# Sequence Changes in a Nanobody Modelled Against Archaeal Translation Initiation Factor 1A

The target is translation initiation factor 1A from Archaea, and the binder is a nanobody; residues are numbered sequentially along each chain.

Target sequence: MAYYKKRKNEPDEEHVRVILPNKNKGEVFGYIERKAGAYRMYVRCADGKVRMCRIPGAKRRRMWIRENDLVIIKPWELEEDTKGDIVHLYTKGQEANLRGRGFLKAFETEI

Starting nanobody sequence: QVQLVESGGGLVQPGRSLRLSCAASGYIIEFFSVAWYRQAPGKQRELVASISSSGKAKYADSVKGRFTISRDNGKNTVYLQMNSLKPEDTAVYYCNVAVTNYWGQGTQVTVSS

A model of the two together, with the target as the first chain:
């Protein structure tokens, strides 16, 4: 779960919690390749597919997504190979944590 | 150091079975799709089977019902169980993690009487 509402005794938003894709819900890692529109992006996903993905309406004011950001994608049930929702945006610190643990290395071996 | 190592190939008679393994080292494959390809001499690599991070499998028509792909994330390994082997299955078999252009050496499967 990427959403934080309240934390015990912690100051504002410096907390770093690194969630993983929920495989049982079909969630996959993805890297943003390019924008397709204001709230639509092409995302290179960990299953080798490139999807046109949307920022869900409730999150549009809170997600500042750039090229090469790491995200979690929930593919749509219909058109699951080509479309999905962006359900989590990782900070650079969270991405670095995942990279140090080896979870992202496969994305990097092509470049 | 990043490696994919295929193993389990061999020479077998038609109708027999082999189990191939694809072990990854230097990176974690748990959250990636992994696929088996094969390449016969003089031909291009062709997709044989793939498995998603959630365990959903897809197969080429030529191997459906005979081959089963599976994964063991604890061992960072993907398997291909090949039953009812035919001479046309003869090839070098490769595994590949979906987003990478890295290929191992492959493992030879020869099906011959």
């Amino acid at each position: 779960m990427a959403y934080y509402k309240k934390r015990k005794n912690e100051p504002d938003e410096e907390h770093v919690r690194v969630i993983l894709p929920n495989k049982n819900k079909g969630e996959v890692f993805g890297y943003i390749e390019r924008k397709a529109g204001a709230y639509r992006m092409y995302v290179r996903c960990a299953d080798g597919k490139v999807r046109m993905c949307r920022i869900p309406g409730a999150k549009r004011r809170r997600m500042w997504i750039r090229e090469n950001d790491l995200v979690i994608i929930k593919p749509w049930e219909l058109e699951e190979d080509t479309k999905g929702d962006i359900v989590h945006l990782y900070t650079k610190g969270q991405e670095a944590n995942l990279r140090g643990r080896g979870f992202l290395k496969a994305f990097e071996t092509e470049i | 150091q990043v490696q994919l190592v295929e193993s389990g190939g061999g020479l077998v008679q038609p109708g027999r079975s082999l189990r191939l393994s694809c072990a990854a080292s230097g990176y974690i494959i748990e959250f990636f799709s992994v696929a088996w390809y094969r390449q016969a001499p003089g031909k291009q690599r062709e997709l044989v089977a793939s498995i998603s991070s959630s365990g959903k499998a897809k197969y080429a028509d030529s191997v459906k019902g005979r081959f089963t792909i599976s994964r063991d994330n604890g061992k960072n390994t993907v398997y291909l169980q090949m039953n009812s082997l035919k001479p046309e299955d003869t090839a070098v078999y490769y595994c590949n993690v979906a987003v990478t252009n890295y290929w191992g050496q492959g493992t030879q499967v020869t099906v011959s009487s």

All structures and outcomes below are computed; every change in binding is a prediction, and none has been measured.

## 1. F31L and V99D

The first mutant carries F31L in CDR1 and V99D in CDR3. It scores far below the parent sequence, which stays unchanged. In the parent, binder F31 packs against target L20, P21, K23, F29 and F103, while binder V99 lies against A46, A106 and F107. The model cannot place the mutant convincingly, so there are no new contacts to read. A charged aspartate probably suits the apolar surroundings of position 99 poorly, but the two mutations are not separated here.

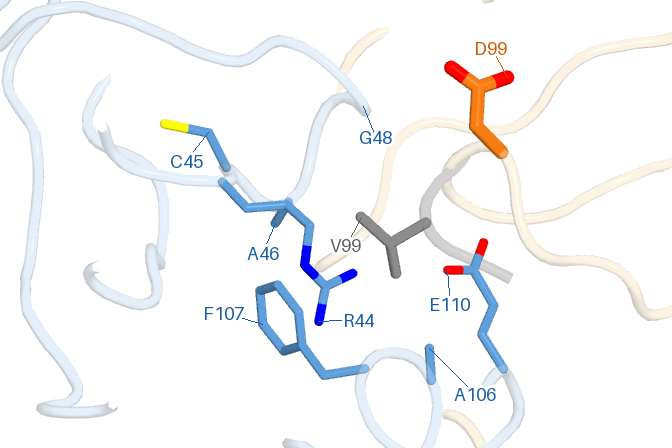
Close-up of V99D laid onto the earlier design's pose, with the old side chain in gray, the new one in orange and target residues including A46, A106 and F107 in blue. In every panel, a dashed line is a polar contact in that particular model; only those that persist from model to model count as bonds in the text.

## 2. S33Y and T100L

This mutant combines S33Y in CDR1 with T100L in CDR3. The calculation strongly disfavors it, and neither mutation is kept. Binder S33 sits against target D47 and shares a backbone-to-backbone hydrogen bond with A46; T100 has only marginal contact with A106. No reliable pose emerges for the mutant. Tyrosine's bulk at position 33 is a plausible cause, though the pair alone cannot show which mutation matters.

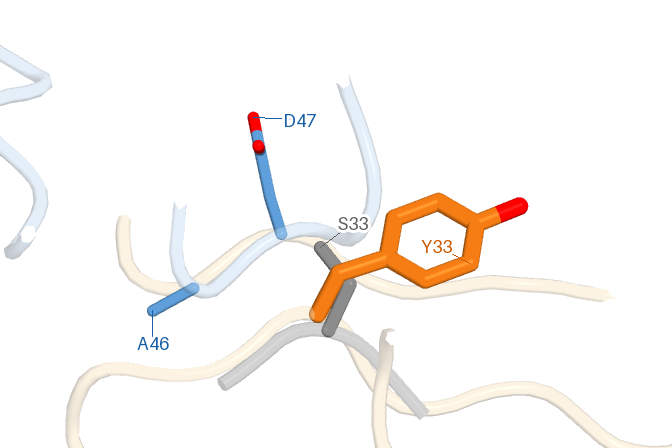
Close-up of S33Y, with target residues A46 and D47.

## 3. S33Y

Here S33Y is made alone. Computed binding again goes down by a large margin, so S33 remains in the parent sequence. This isolates the mutation: tyrosine at position 33 is enough for a severe predicted loss, whatever T100L adds. The model again offers no trustworthy arrangement of the new side chain. The likeliest reason is size, since serine is small and lies close to target A46 and D47.

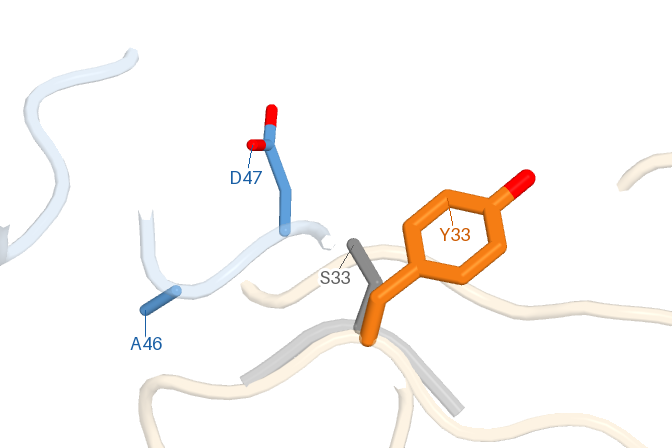
Close-up of S33Y as a single mutation, with target residues A46 and D47.

## 4. I28T and S33P

Two CDR1 mutations come together in this mutant, I28T and S33P. It is much less likely to bind, by the model, and the parent sequence stands. Binder I28 packs on target G102 and F103 and has a backbone-to-backbone hydrogen bond with G102; S33 has a similar bond with A46. The mutant's pose is too uncertain to show what becomes of either. Proline restricts the backbone and may disturb the pairing at position 33, but threonine's share of the loss is unknown.

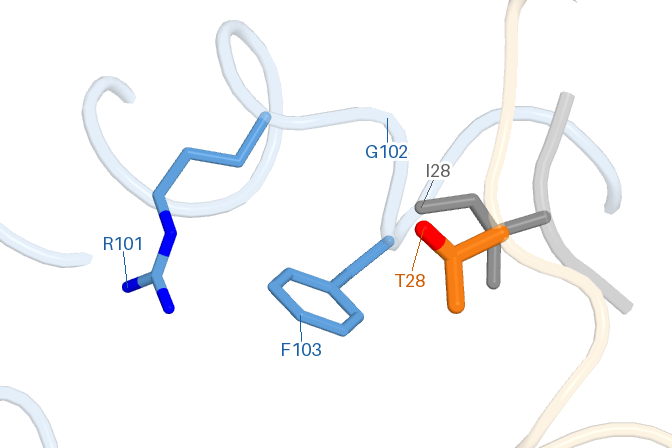
Close-up of I28T, with target residues R101, G102 and F103.

## 5. I28P and F31M

The next mutant carries I28P and F31M, both in CDR1. It is predicted to destabilize the complex severely, and both mutations are dropped. The parent has I28 bonded through its backbone to target G102, and F31 set among L20, P21, K23, F29 and F103. With no dependable pose for the mutant, the fate of these contacts is unclear. Proline's constraint on the backbone and methionine's lack of an aromatic ring are both possible contributors, and the pair does not divide the blame.

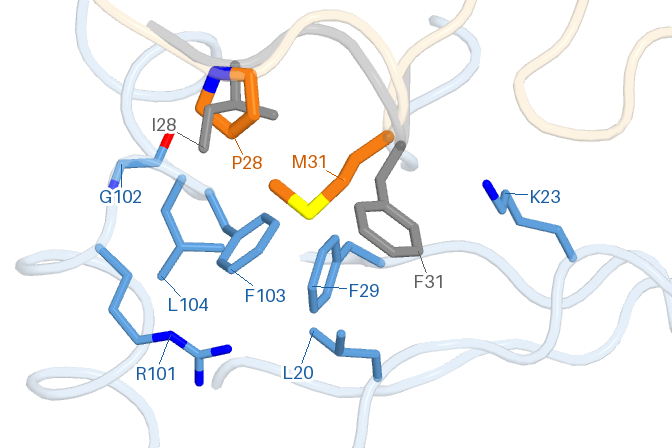
Close-up of F31M and I28P laid onto the earlier design's pose, with target residues including L20, K23, F29, G102 and F103.

## 6. F31Y

This mutant has one CDR1 mutation, F31Y. It scores above the parent sequence, and Y31 is carried forward. The new side chain packs against the same target residues as the old: L20, P21, K23, F29 and F103. Binder T100 also gains packing on A106. Tyrosine keeps the aromatic ring and adds a polar hydroxyl, which may suit a site that mixes apolar residues with a lysine. The contacts do not show directly what the hydroxyl contributes.

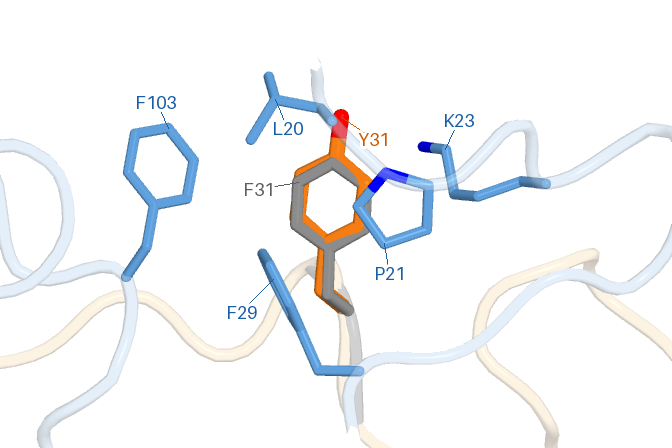
Close-up of F31Y, with target residues L20, P21, K23, F29 and F103.

## 7. I28L and Y102F

I28L in CDR1 is paired with Y102F in CDR3. Computed binding is essentially unchanged, so the parent sequence keeps I28 and Y102. L28 retains the backbone-to-backbone hydrogen bond with target G102 and the packing on G102 and F103. Y102 has no steady contact with the target, whereas F102 packs on T109, a gain without visible benefit. Leucine and isoleucine are similar in size and greasiness, which probably explains why position 28 looks undisturbed.

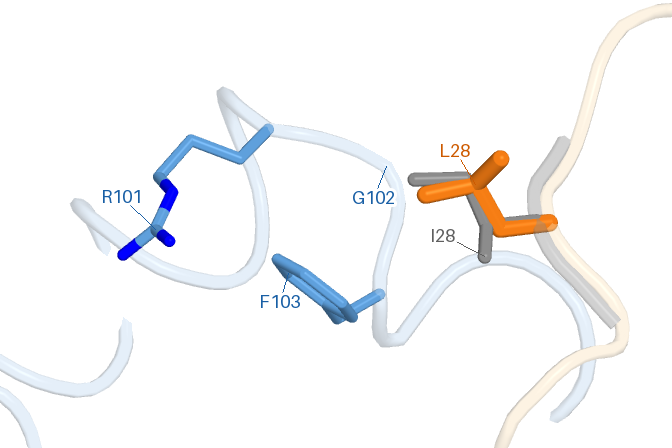
Close-up of I28L, with target residues R101, G102 and F103.

## 8. Y31I

A single CDR1 mutation, Y31I, is tested against the parent that now carries Y31. The mutant falls far below it, and Y31 stays. Tyrosine lies against target L20, P21, K23, F29 and F103, but the model gives no confident placement for isoleucine. Isoleucine is hydrophobic yet not aromatic, so greasiness alone does not seem to meet the need here; the missing ring is the probable reason.

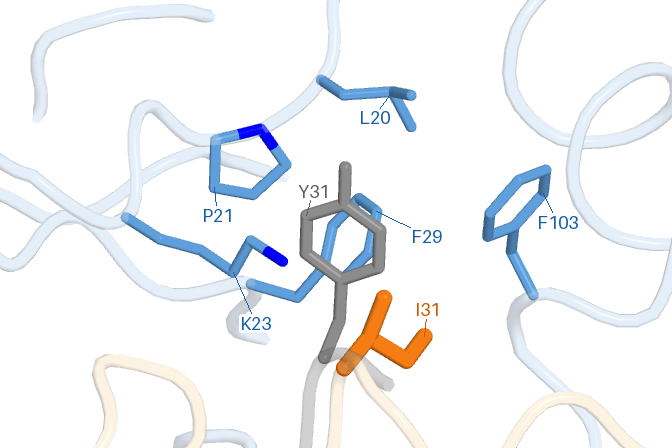
Close-up of Y31I laid onto the earlier design's pose, with target residues L20, P21, K23, F29 and F103.

## 9. V99R

The mutation is V99R, alone in CDR3. The model rates this mutant much less likely to bind, and V99 is retained. Valine packs on target A46, A106 and F107, a largely apolar setting. No settled pose is found for arginine. Its length and positive charge are both poor replacements for a compact, greasy side chain, which is a reasonable inference for the loss.

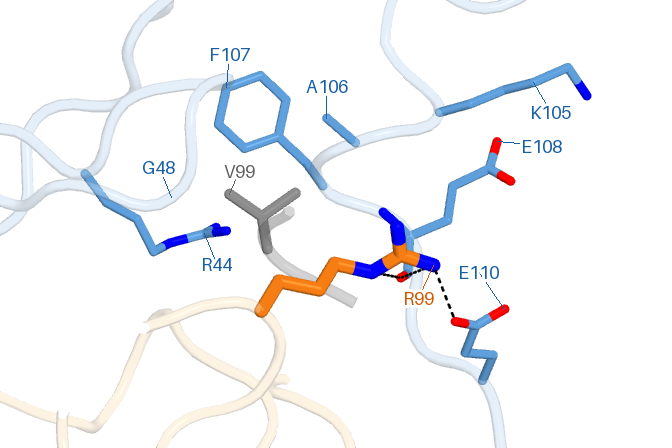
Close-up of V99R, with target residues including R44, G48, A106 and F107.

## 10. Y31Q and V99M

Y31Q in CDR1 joins V99M in CDR3. The calculation disfavors the mutant by a wide margin, leaving the parent sequence in place. The nanobody settles in a different pose: binder Q31 now packs on the target's own Y31 and N68 and hydrogen-bonds to target R99 through both backbone and side chain. M99 keeps contact with A106 and makes a backbone hydrogen bond to R44. Loss of the aromatic ring at binder position 31 may help displace the original pose, but V99M could also contribute.

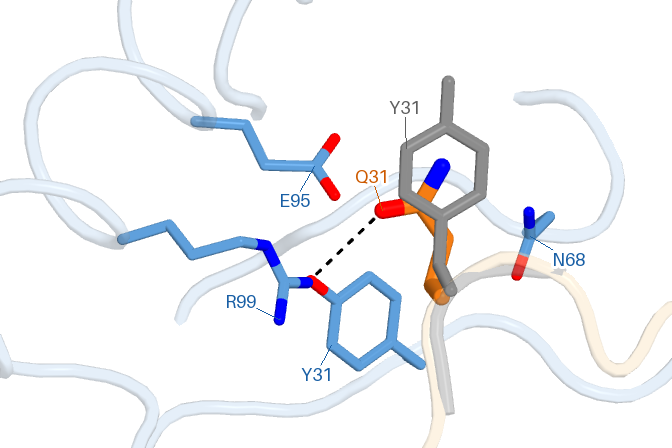
Close-up of Y31Q with the old binder laid onto the new pose, and target residues Y31, N68, E95 and R99.

## 11. T100D

This mutant carries T100D in CDR3. It scores below the parent sequence, a plain loss but not among the severest, and T100 is kept. Threonine packs on target A106, while aspartate hardly reaches it. Binder E30 gains packing on K23, which does not make up the difference. An acidic group is likely a poorer neighbor than threonine for the alanine's methyl group.

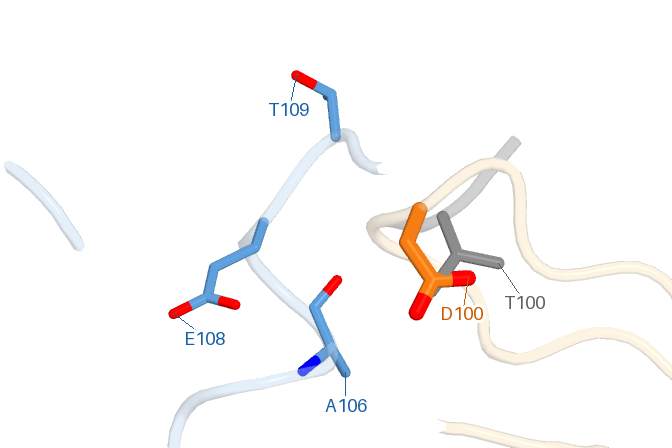
Close-up of T100D, with target residues A106, E108 and T109.

## 12. Y31R and S54T

Y31R in CDR1 is combined with S54T in CDR2. Computed binding goes down heavily, and neither mutation enters the parent sequence. Y31 packs on target L20, P21, K23, F29 and F103, and S54 also rests against K23. The mutant has no well-defined pose. Arginine gives up the aromatic ring and brings a positive charge toward positively charged K23, a likely source of trouble, though the effect of S54T is not isolated.

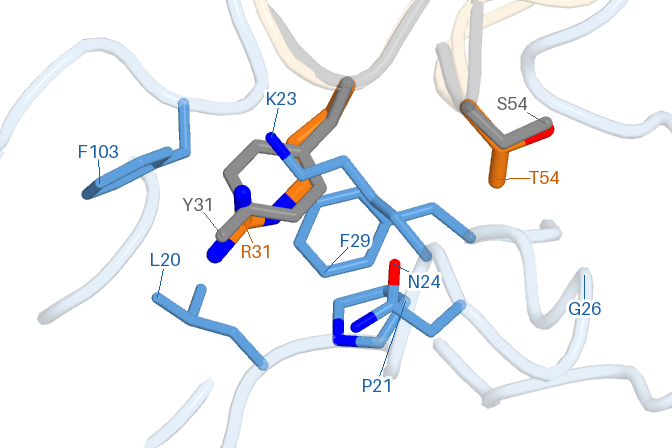
Close-up of Y31R and S54T laid onto the earlier design's pose, with target residues including L20, K23, F29 and F103.

## 13. Y27W and Y31S

Both mutations lie in CDR1: Y27W and Y31S. The mutant scores far below the parent sequence, which keeps both tyrosines. The pose changes again. Binder Y27 leaves K105 and A106 behind as W27 packs on target E33 and R44 instead. S31 touches the target's Y31, hydrogen-bonds to N68 through its side chain and to R99 through its backbone. Serine is too small to replace tyrosine's aromatic packing, which may favor the shift, but Y27W may share responsibility.

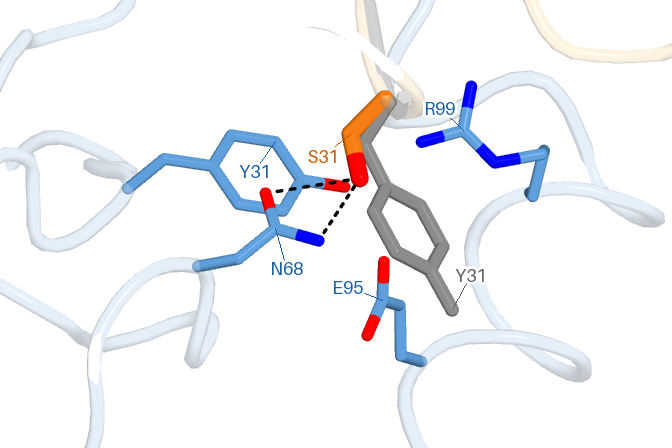
Close-up of Y31S with the old binder laid onto the new pose, and target residues Y31, N68, E95 and R99.

## 14. F32M

The single mutation here is F32M in CDR1. It is predicted to destabilize the complex strongly, so F32 stays. M32 still packs on target A46 and A106 but loses F107. Elsewhere, Y27 loses A106, I28 loses its packing on G102, and the backbone bond between S33 and A46 disappears. New packing of E30 on K23 and a salt bridge between binder K58 and target D81 do not compensate. Methionine is hydrophobic but lacks the ring that probably helps phenylalanine fill this site.

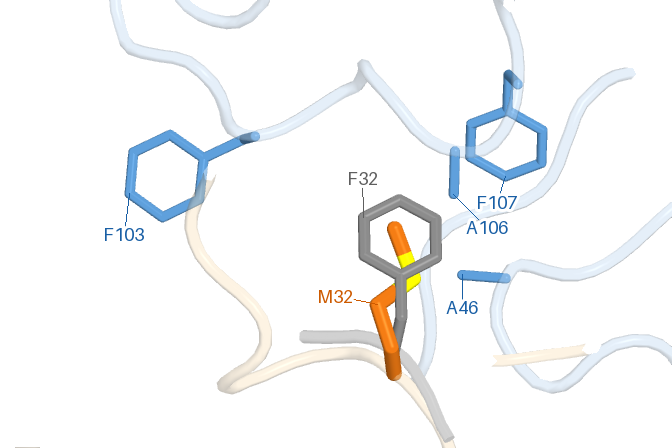
Close-up of F32M, with target residues A46, F103, A106 and F107.

## 15. S53R

S53R changes one CDR2 residue. The model places this mutant far below the parent sequence, and serine is kept. S53 packs on target K23; for arginine, no pose is firm enough to interpret. Putting a positive side chain beside a lysine invites repulsion, and arginine is also much larger than serine. Like charge is the simplest explanation.

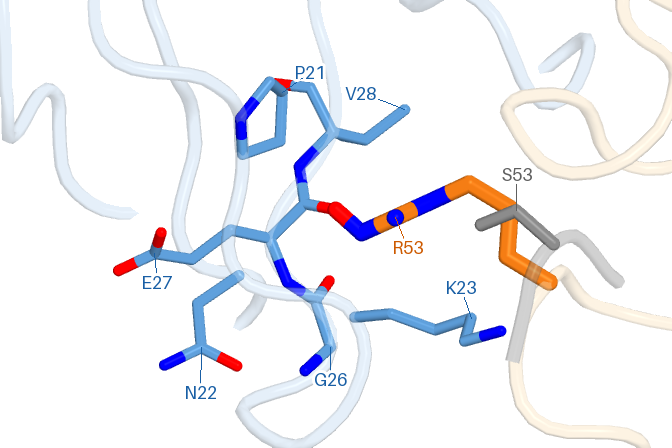
Close-up of S53R, with target residues including P21, K23, E27 and V28.

## 16. F32W and A98W

Tryptophan enters twice, through F32W in CDR1 and A98W in CDR3. The mutant is much less likely to bind, by the model, and the parent sequence is unchanged. F32 packs on target A46, A106 and F107, while the small A98 lies against D47. The mutant cannot be placed with confidence. Two larger side chains may overcrowd the interface, but the result does not show whether either alone would be tolerated.

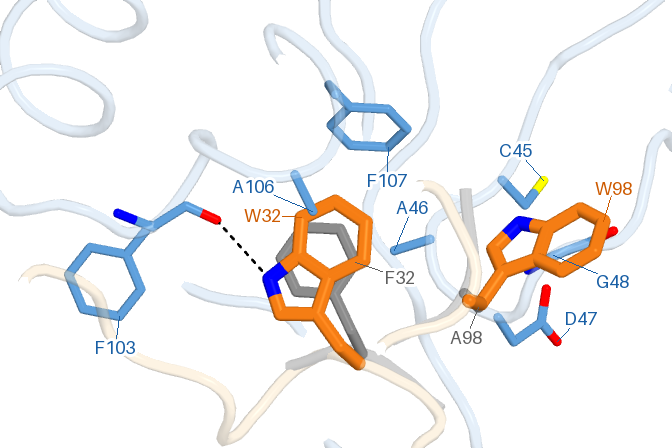
Close-up of F32W and A98W, with target residues including A46, D47, A106 and F107.

## 17. S53P and N101R

S53P in CDR2 is paired with N101R in CDR3. This mutant is favored by the calculation over the parent sequence, and both P53 and R101 are carried forward. P53 still packs on target K23, whereas R101 makes no steady contact, much as N101 only grazed T109. Binder E30 gains packing on K23, and K58 gains a salt bridge with D81; V2 loses K105. The added charge pairing may help, but credit cannot be divided between the two mutations.

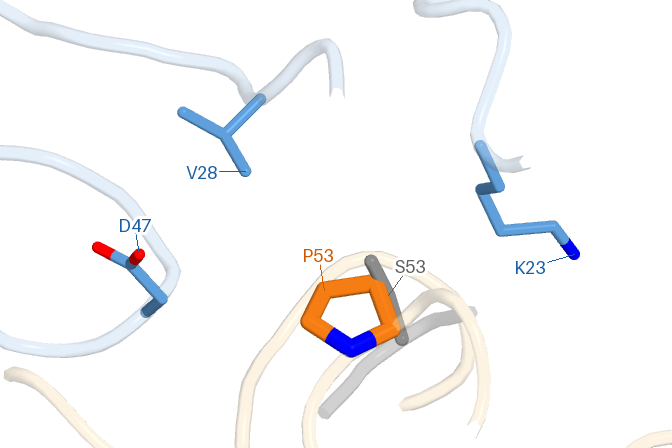
Close-up of S53P, with target residues K23, V28 and D47.

## 18. Y31H and F32Y

Neighboring CDR1 residues change together as Y31H and F32Y. Computed binding drops sharply, and the parent sequence retains Y31 and F32. Y31 packs on target L20, P21, K23, F29 and F103; F32 packs on A46, A106 and F107. The mutant yields no clear pose. F32Y places a polar hydroxyl near apolar residues, one possible cause, but Y31H may matter as much.

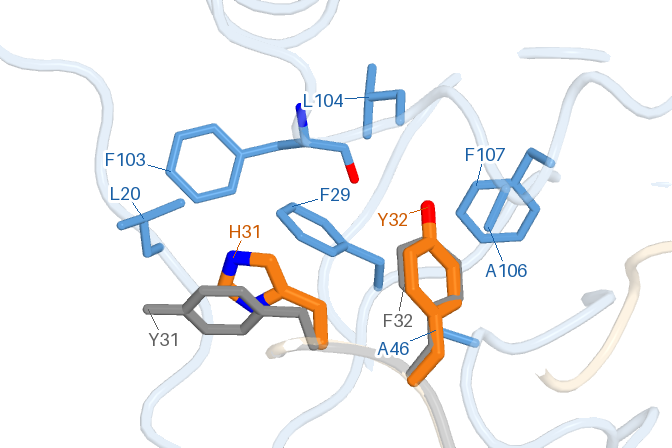
Close-up of Y31H and F32Y laid onto the earlier design's pose, with target residues including L20, F29, A46, A106 and F107.

## 19. P53S and R101G

P53S in CDR2 comes with R101G in CDR3. The mutant scores far below the parent sequence, so P53 and R101 remain. S53 still packs on target K23, and neither R101 nor G101 has a steady target contact. The visible loss is the salt bridge between binder K58 and target D81. Losing that charge pair may weaken the predicted complex, but the contacts do not fully explain so large a drop or assign it to one mutation.

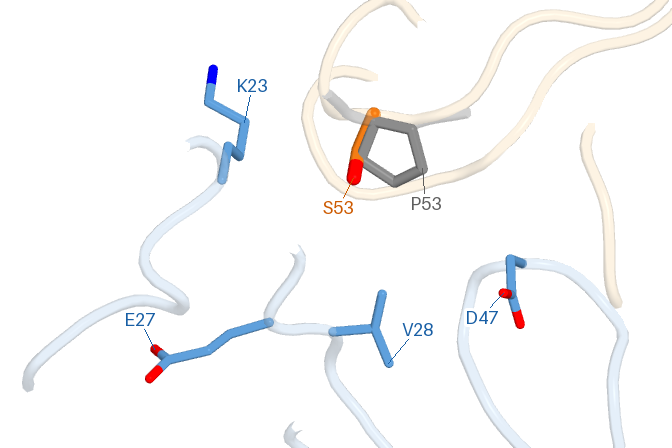
Close-up of P53S, with target residues K23, E27, V28 and D47.

## The final sequence

The overall best is the parent sequence left standing, which differs from the start by F31Y, S53P and N101R. It scores far above the starting nanobody, and its predicted interface is confident.

Final nanobody sequence: QVQLVESGGGLVQPGRSLRLSCAASGYIIEYFSVAWYRQAPGKQRELVASISPSGKAKYADSVKGRFTISRDNGKNTVYLQMNSLKPEDTAVYYCNVAVTRYWGQGTQVTVSS

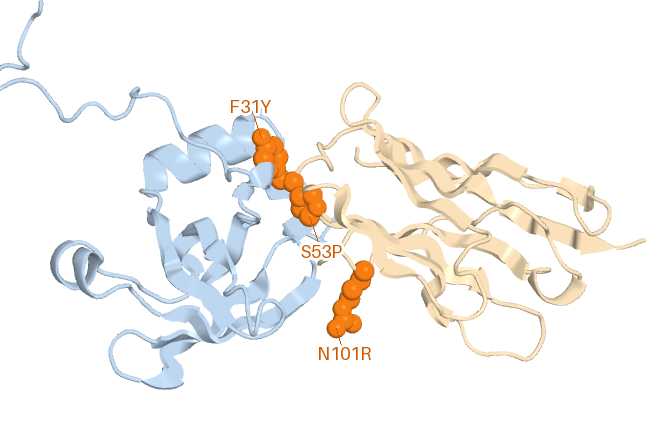
The whole final complex, with the target in pale blue, the binder in pale orange and the side chains that differ from the start as orange spheres.

## What this target wants from a binder

The predictions favor a nanobody whose CDR1 carries most of the interface. Position 31 wants an aromatic side chain against target L20, P21, K23, F29 and F103. Tyrosine scores above phenylalanine, and isoleucine alone fails badly; leucine, methionine, glutamine, arginine, serine and histidine also fail, though always beside another mutation. Position 32 favors phenylalanine against A46, A106 and F107. Methionine alone is strongly disfavored, while tryptophan and tyrosine are tested only in company.

Position 33 favors small serine, which keeps a backbone bond with A46; tyrosine is clearly disfavored, and proline is doubtful. Position 28 appears to accept isoleucine or leucine, both of which keep the backbone bond with G102. Threonine and proline there appear only in failing pairs.

In CDR3, position 99 favors compact, hydrophobic valine. Arginine is strongly disfavored, and aspartate and methionine fail only in combinations. Threonine at position 100 is preferred to aspartate. Position 101 makes no steady contact in the final model, so arginine's value there remains uncertain.

Near target K23, the predictions favor avoiding added positive charge: S53R falls far. Proline at position 53 belongs to the best sequence, but its own benefit is not isolated. The final model also pairs binder E30 with K23, K56 with E80 and K58 with D81. These charge pairs look worth preserving, although no mutation tests those three binder residues directly.